# Worked Questions on a Nanobody Interface: the MJ1316 Domain Protein from *Thermocladium*

The target is the MJ1316 RNA cyclic group end recognition domain-containing protein from *Thermocladium*; the binder is a nanobody. Residues are numbered sequentially along each chain.

Target sequence: MVTIREVLNKLKWTGAAGDFEVTYVSRGAPNDEVTIQASSILELLHDGFVVEMEGSRTYIPYHRVVLIRSKSGEVLLDRRRR

Starting binder, the first baseline: QVQLVESGGGLVQAGGSLRLSCAASGSTSSIDVMGWYRQAPGKERELVAAIFEDLNFIYYADSVKGRFTISRDNAKNTVYLQMNSLKPEDTAVYYCAAALEYDPTMYWGQGTQVTVSS

The two are predicted to dock like this:
């Protein structure tokens, strides 16, 4: 079983990130979720990643990620279904 | 160390087909990703297709979906790119690439020229 960090690292290293989306839990957002393009990730740290949103940098812990999906709909990781 | 050797490039008319091969040698047991990139004159190198073994996932760029097929022969550490319905915009140097598990280093072949004439 691969980790969130491993998935995101591979997408970034290979240049594939622009075709994938990452969804994470964020209280107050519509449906309490935010979806970003994986290419918006600036840094992958030990316990989370930094994303550029609306011109600012936001830190997102890996444990908040619930879905990583290609733009064509292929699911790489889905934590919503336990 | 991983060494990658490409073959199969050449000149073909639009609508035609080519099959590229890439043989990996050396310390190949930790290879997680094998794939193909291409670089046209004056453009940046772009990912075309790749097999992500640990993710159990095959990637294709939108520009080649339905026309190109990547496959791998694990017994020979060889990856193939079948390119059908070729277009002049597919003209580029095609590079085989590999990535190991847990290592951001990309290994590259020397490249093979694909030229599609109209």

Every structure and every outcome below is computed, not measured in a laboratory.

## CDR1 and CDR2

Q: What is the expected binding outcome of combining D32M and F52L?

A: Probably much diminished binding, so the baseline stays as it is. In the baseline, the binder's Asp32, in CDR1, lies against the target's Lys10 and forms a salt bridge with it. The binder's Phe52, in CDR2, packs against the target's Lys10 and Thr14. With both swaps in place, the model no longer settles on a trustworthy arrangement, so no new contacts can be read. One likely factor is charge: methionine has none, so it cannot keep the salt bridge. The two swaps arrive together, and their shares of the loss cannot be separated.

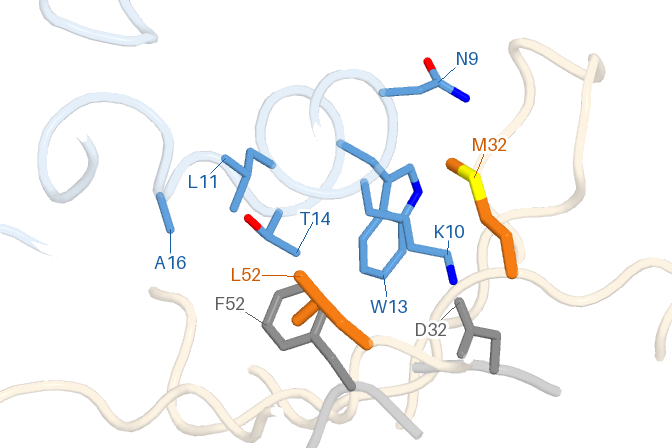
Close-up of D32M and F52L, with the old side chains in gray, the new ones in orange and target residues including Lys10, Trp13 and Thr14 in blue. Here and below, any dashes link polar atoms that lie close in one sampled model; only those that persist from model to model count as bonds in the text.

Q: What's the likely effect of T28I?

A: Likely no real change in predicted binding, and the baseline keeps its threonine. Residue 28 of the binder sits in CDR1, but neither Thr28 nor Ile28 makes a steady contact with the target. Trading a polar side chain for a greasy one presumably matters little where nothing on the target is there to meet it.

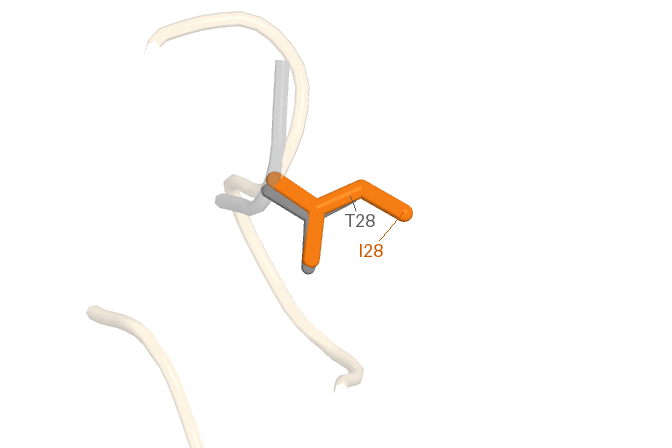
Close-up of T28I, where no target residue is close enough to be drawn.

Q: After D54T, F57K and I58L are made together, does the predicted binding to the target go down?

A: Yes, it goes down, and by a large margin; none of the three is carried forward. All three positions are in CDR2. In the baseline, the binder's Asp54 forms a salt bridge with the target's Lys10, Phe57 packs against the target's Phe20, Glu74 and Leu76, and Ile58 has no steady contact. The modelled complex loses its definition after the swaps, so the replacements have no reliable contacts to compare. F57K puts a charged side chain where an aromatic one met Phe20 and Leu76, which may be part of the problem. The design cannot say how much each swap contributes.

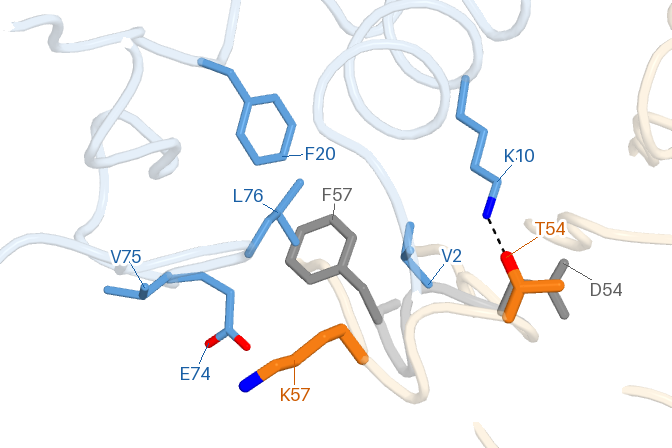
Close-up of D54T and F57K, with target residues including Lys10, Phe20, Glu74 and Leu76 drawn.

## CDR2 and CDR3

Q: Determine whether the design with F52Y, P104S and T105Y retains, exceeds, or falls short of the predicted binding of the baseline.

A: It exceeds it, and all three swaps enter the new baseline. In CDR2, the binder's Tyr52 keeps Phe52's packing against the target's Lys10 and Thr14 and adds a hydrogen bond to Thr14. In CDR3, Ser104 still packs on the target's Trp13, as Pro104 did, while Tyr105 only grazes that tryptophan where Thr105 had no steady contact. The binder's Asp32 no longer packs against Lys10. The hydroxyl that tyrosine has and phenylalanine lacks plausibly helps, but the gain belongs to the three swaps jointly.

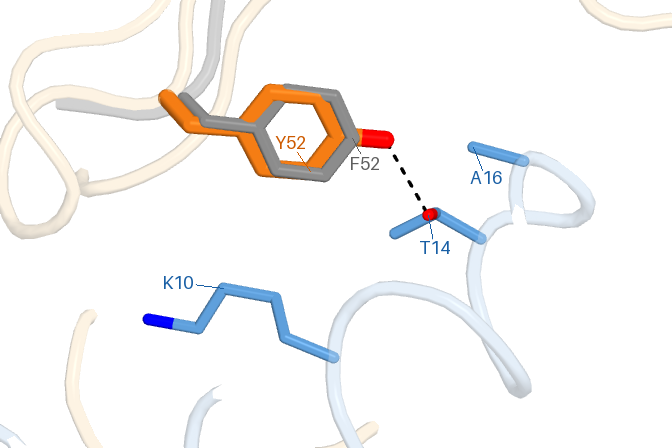
Close-up of F52Y, with the target's Lys10, Thr14 and Ala16 drawn.

Q: True or false: relative to the baseline, L55Y would favor binding to the target.

A: False; it is expected to disfavor binding strongly, and Leu55 stays. This CDR2 leucine of the binder packs against the target's Val2, Val7, Lys10 and Leu76, a largely greasy neighborhood. With tyrosine there, the prediction offers no dependable placement of the binder. Tyrosine is bulkier and carries a polar hydroxyl, so a poor fit among these side chains is a reasonable inference. Because this is a single swap, the loss can be assigned to position 55.

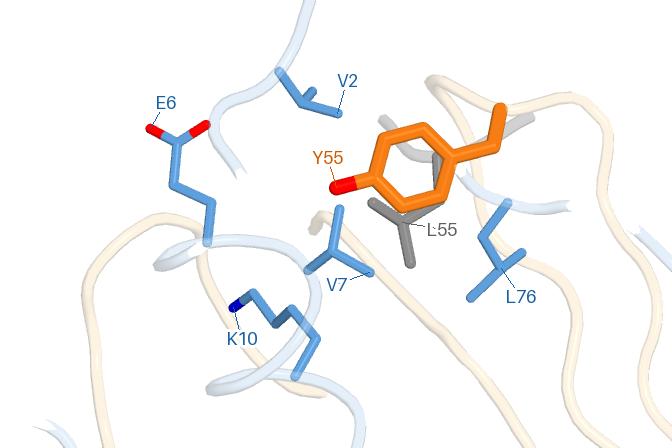
Close-up of L55Y, with the target's Val2, Glu6, Val7, Lys10 and Leu76 drawn.

Q: Could I trouble you to assess whether S104T turns this nanobody into a better or a worse binder?

A: Neither; its predicted binding stays comparable, and the baseline keeps Ser104. The position lies in CDR3, and the binder's side chain packs against the target's Trp13 both before and after the swap. Serine and threonine are both small and both carry a hydroxyl, which probably explains why the exchange is so quiet.

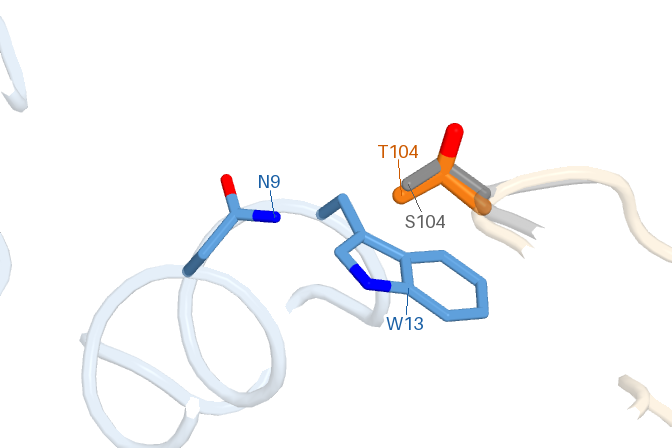
Close-up of S104T, with the target's Asn9 and Trp13 drawn.

Q: Determine whether the design with D54E and Y105H retains, exceeds, or falls short of the predicted binding of the baseline.

A: It retains it, roughly, and neither swap is kept. In CDR2, the binder's Asp54 holds a salt bridge with the target's Lys10. Glu54 holds one too and also packs on the target's Val2, but it sits near the target's Glu6, which has the same charge. In CDR3, Tyr105 merely grazes the target's Trp13, and His105 loses even that steady touch. Keeping a negative charge opposite Lys10 may help explain the level result, though the paired swaps could also mask small opposing effects.

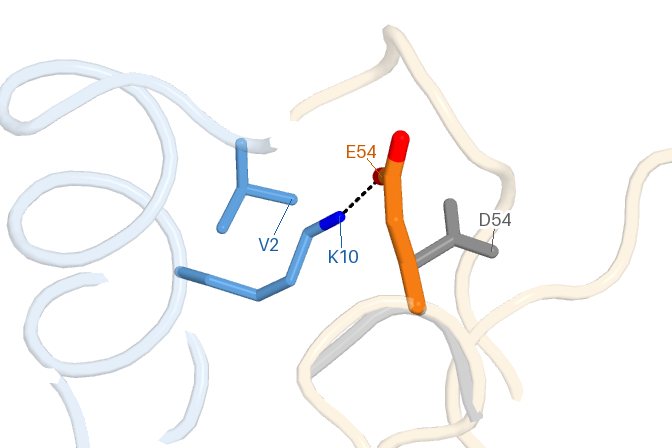
Close-up of D54E, with the target's Val2 and Lys10 drawn.

Q: After D54S and F57L are made together, does the predicted binding to the target go down?

A: No, it goes up instead, and both CDR2 swaps join the baseline. The binder's Asp54 gives up its salt bridge with the target's Lys10; Ser54 makes only slight contact with Lys10 and Val2. Leu57 packs against the target's Phe20 and Leu76, just as Phe57 did. Elsewhere, the binder's Tyr52 stops packing on Lys10. On paper this is a list of losses, so the contacts do not explain the predicted gain, and the design does not show which swap brings it.

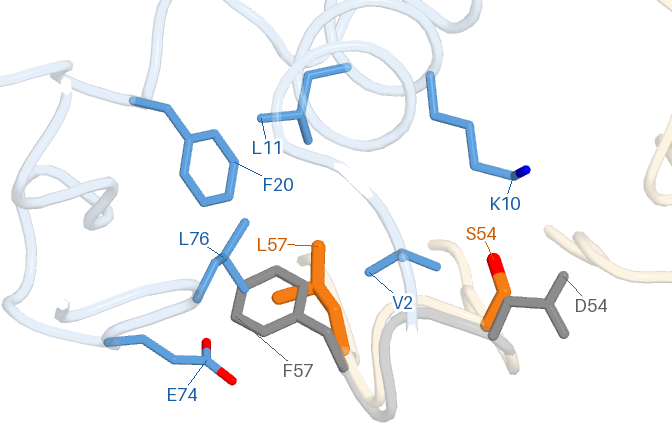
Close-up of D54S and F57L, with target residues including Val2, Lys10, Phe20 and Leu76 drawn.

Q: What is the expected binding outcome of combining Y59N and M106W?

A: Probably much diminished binding, so Tyr59 and Met106 remain. In CDR2, the binder's Tyr59 packs against the target's Ala16, Asp19 and Phe20 and hydrogen-bonds to Asp19. Asn59 has only a hydrogen bond to the backbone of the target's Thr14. In CDR3, Trp106 keeps Met106's packing on the target's Trp13 and adds Lys10. The whole binder also shifts: its Val33 gains packing on Lys10 and Thr14, its Tyr37 trades a hydrogen bond to the backbone of Thr14 for one to that of Trp13, its Leu47 leaves Ala16, and its Tyr52 loses its hydrogen bond to Thr14. Asparagine is smaller and lacks an aromatic ring, which fits the lost packing at 59, but M106W cannot be cleared or blamed here.

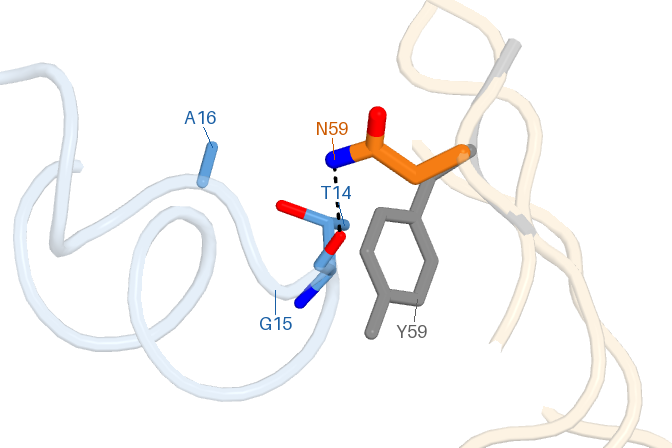
Close-up of Y59N, with the old binder laid onto the new pose and the target's Thr14, Gly15 and Ala16 drawn.

## CDR3 and CDR1

Q: Could I trouble you to assess whether Y102G turns this nanobody into a better or a worse binder?

A: A better binder, according to the prediction, and Gly102 is carried forward. Position 102 is in CDR3. In the starting binder Tyr102 packed on the target's Glu6, but in the current baseline it has no steady contact, and neither does Gly102. The one recorded gain is nearby, where the binder's Met106 now also packs on the target's Thr14. Removing a large side chain that was doing no visible work may let the loop settle better, but the contacts give only partial support for that.

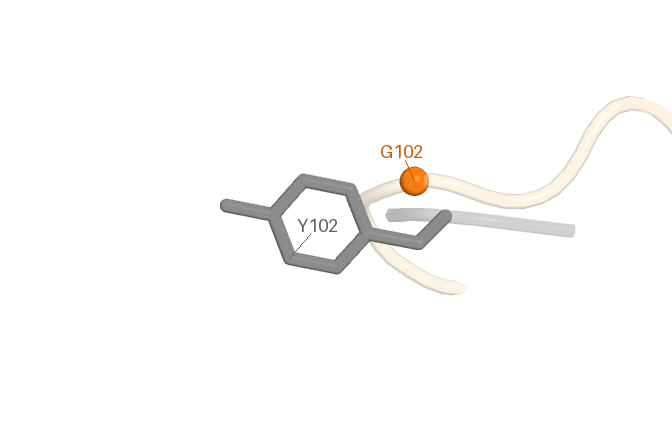
Close-up of Y102G, where no target residue is close enough to be drawn.

Q: True or false: relative to the baseline, V33I would favor binding to the target.

A: True, as far as the model can tell, and Ile33 enters the baseline. In CDR1, the binder's Val33 has no steady contact at this stage. Ile33 makes light contact with the target's Trp13 and Thr14. Isoleucine is slightly larger than valine and just as greasy, so a little extra reach is a sensible explanation, even if the new touches are faint.

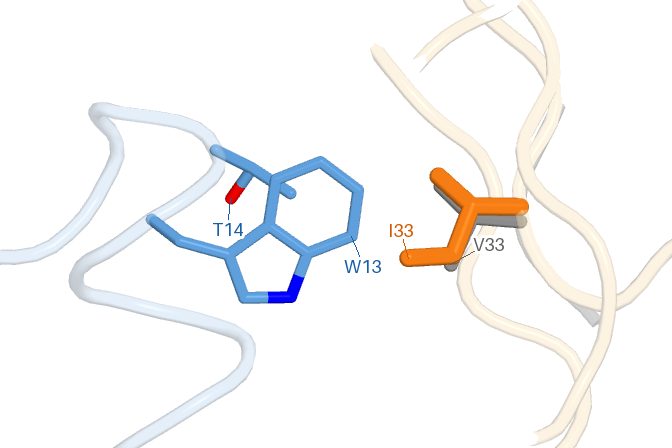
Close-up of V33I, with the target's Trp13 and Thr14 drawn.

Q: What's the likely effect of combining D32W, A99L and S104Y?

A: Likely a large loss in predicted binding; the baseline is unchanged. In CDR1, the binder's Asp32 forms a salt bridge with the target's Lys10. In CDR3, Ala99 and Ser104 both pack against the target's Trp13. After the swaps, the model cannot place the partners with confidence. Tryptophan has no charge to offer Lys10, which may count against D32W, while the two CDR3 swaps add bulk beside Trp13. The three effects remain tangled together.

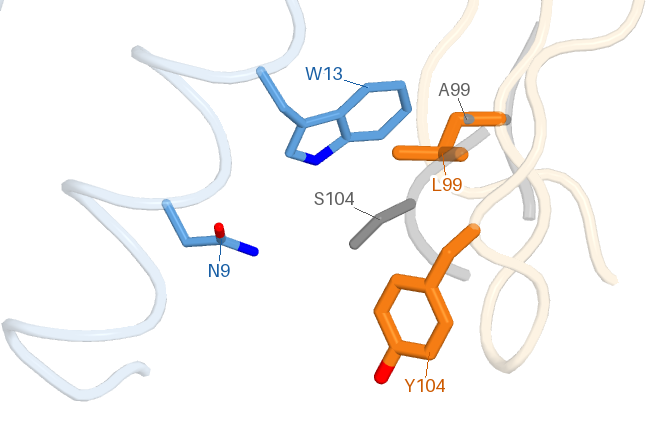
Close-up of A99L and S104Y, with the variant laid onto the earlier design's pose and the target's Asn9 and Trp13 drawn.

Q: Determine whether the design with S54H, L55R and S104D retains, exceeds, or falls short of the predicted binding of the baseline.

A: It falls far short of it, and none of the swaps is kept. In CDR2, the binder's Ser54 hydrogen-bonds to the target's Lys10, and Leu55 packs against the target's Val7 and Lys10. In CDR3, Ser104 packs on the target's Trp13. No reliable arrangement survives the three changes. L55R places a positive charge where leucine met the positively charged Lys10, so repulsion is a likely contributor, but the design does not isolate it.

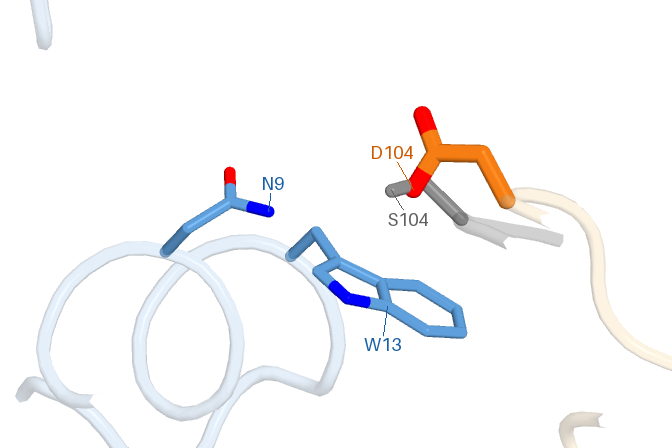
Close-up of S104D, with the variant laid onto the earlier design's pose and the target's Asn9 and Trp13 drawn.

## CDR2 and CDR3, Revisited

Q: After Y52L, does the predicted binding to the target go down?

A: Yes, it goes down sharply, and Tyr52 stays. This CDR2 tyrosine of the binder packs against the target's Lys10 and Thr14 and hydrogen-bonds to Thr14. Leu52 only brushes Thr14. The binder's Ile33 picks up packing on the target's Trp13, which evidently does not compensate in the model. Leucine has neither an aromatic ring nor a hydroxyl, so it cannot replace what tyrosine supplies. Here the swap stands alone, and the loss is its own.

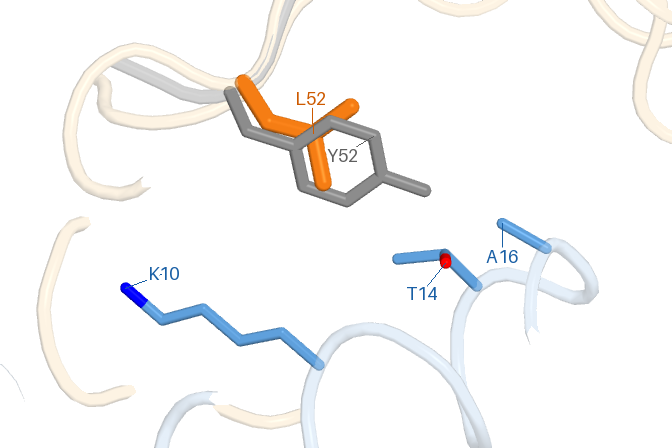
Close-up of Y52L, with the target's Lys10, Thr14 and Ala16 drawn.

Q: True or false: relative to the baseline, Y59M would favor binding to the target.

A: False; it is predicted to disfavor binding, by a clear but not extreme margin, and Tyr59 stays. In CDR2, the binder's Tyr59 packs against the target's Ala16, Asp19 and Phe20 and hydrogen-bonds to Asp19. Met59 still packs on Ala16 and Asp19 but loses Phe20 and the hydrogen bond. Methionine has no hydroxyl, a likely reason why greasy bulk alone falls short here.

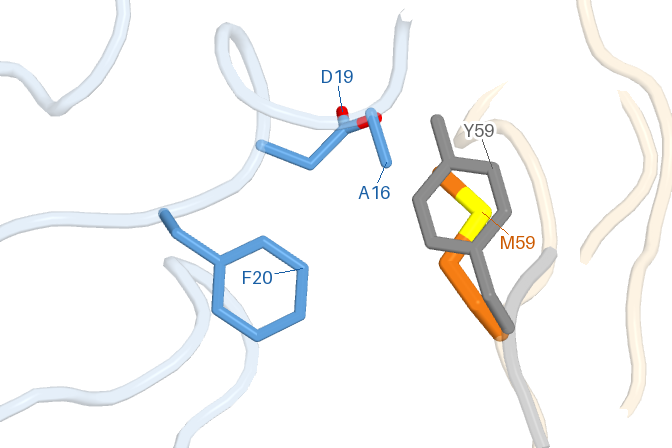
Close-up of Y59M, with the target's Ala16, Asp19 and Phe20 drawn.

Q: What is the expected binding outcome of M106F?

A: Probably improved binding, and Phe106 replaces Met106 in the baseline. In CDR3, the binder's Met106 packs on the target's Trp13; Phe106 does the same and packs on the target's Thr14 as well. An aromatic ring is a natural partner for a tryptophan, which may add to the benefit of the broader contact.

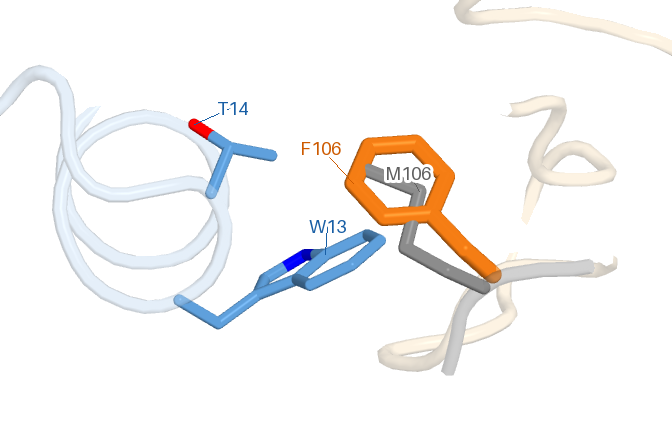
Close-up of M106F, with the target's Trp13 and Thr14 drawn.

Q: Could I trouble you to assess whether L57V turns this nanobody into a better or a worse binder?

A: A much worse binder, by prediction, so Leu57 stays. In CDR2, the binder's Leu57 packs against the target's Phe20 and Leu76, while Val57 reaches only Leu76. Valine is just as greasy but shorter, so lost reach toward Phe20 is the likely cause.

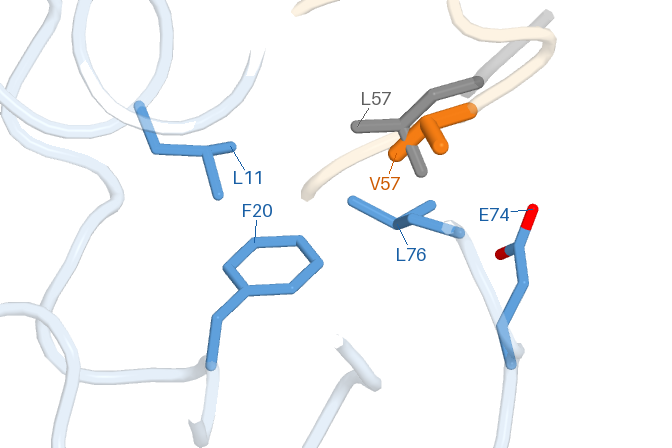
Close-up of L57V, with the target's Leu11, Phe20, Glu74 and Leu76 drawn.

The overall best is therefore the baseline that gained Phe106. It differs from the starting binder by V33I, F52Y, D54S, F57L, Y102G, P104S, T105Y and M106F, and its predicted binding is far better.

Final binder: QVQLVESGGGLVQAGGSLRLSCAASGSTSSIDIMGWYRQAPGKERELVAAIYESLNLIYYADSVKGRFTISRDNAKNTVYLQMNSLKPEDTAVYYCAAALEGDSYFYWGQGTQVTVSS

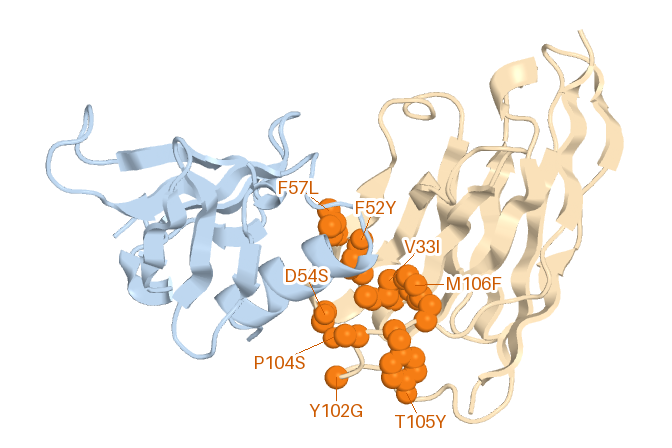
The whole final complex, with the target in pale blue, the binder in pale orange and the side chains that differ from the start as orange spheres.

## What This Target Wants from a Binder

The predictions favor a CDR2 that carries most of the interface. Position 52 wants tyrosine, which packs on the target's Lys10 and Thr14 and hydrogen-bonds to Thr14; leucine alone costs a great deal. Position 55 wants leucine among Val2, Val7 and Lys10: tyrosine fails by itself, and arginine appears only in a failing combination. Position 57 wants a greasy side chain long enough to reach both Phe20 and Leu76, so leucine suits it and valine does not. Position 59 wants tyrosine, for both its packing and its hydrogen bond to Asp19.

Position 54 is more forgiving. Aspartate, glutamate and serine all appear in well-ranked designs, so a salt bridge there does not look essential.

In CDR1, aspartate at 32 is the safer choice for pairing with Lys10, although both designs that replaced it changed other residues too. Isoleucine at 33 is modestly helpful, and position 28 seems indifferent.

In CDR3, the target's Trp13 is the main feature to meet. Phenylalanine is favored over methionine at 106, while tryptophan there was never tested alone. Small residues suit 99 and 104, where serine and threonine are interchangeable at 104; larger or charged replacements appear only in failing combinations. Glycine is favored over tyrosine at 102, for reasons the contacts only partly show.

Above all, the predictions advise against shortening or charging the greasy CDR2 contacts, and against giving up a tyrosine whose hydroxyl is in use.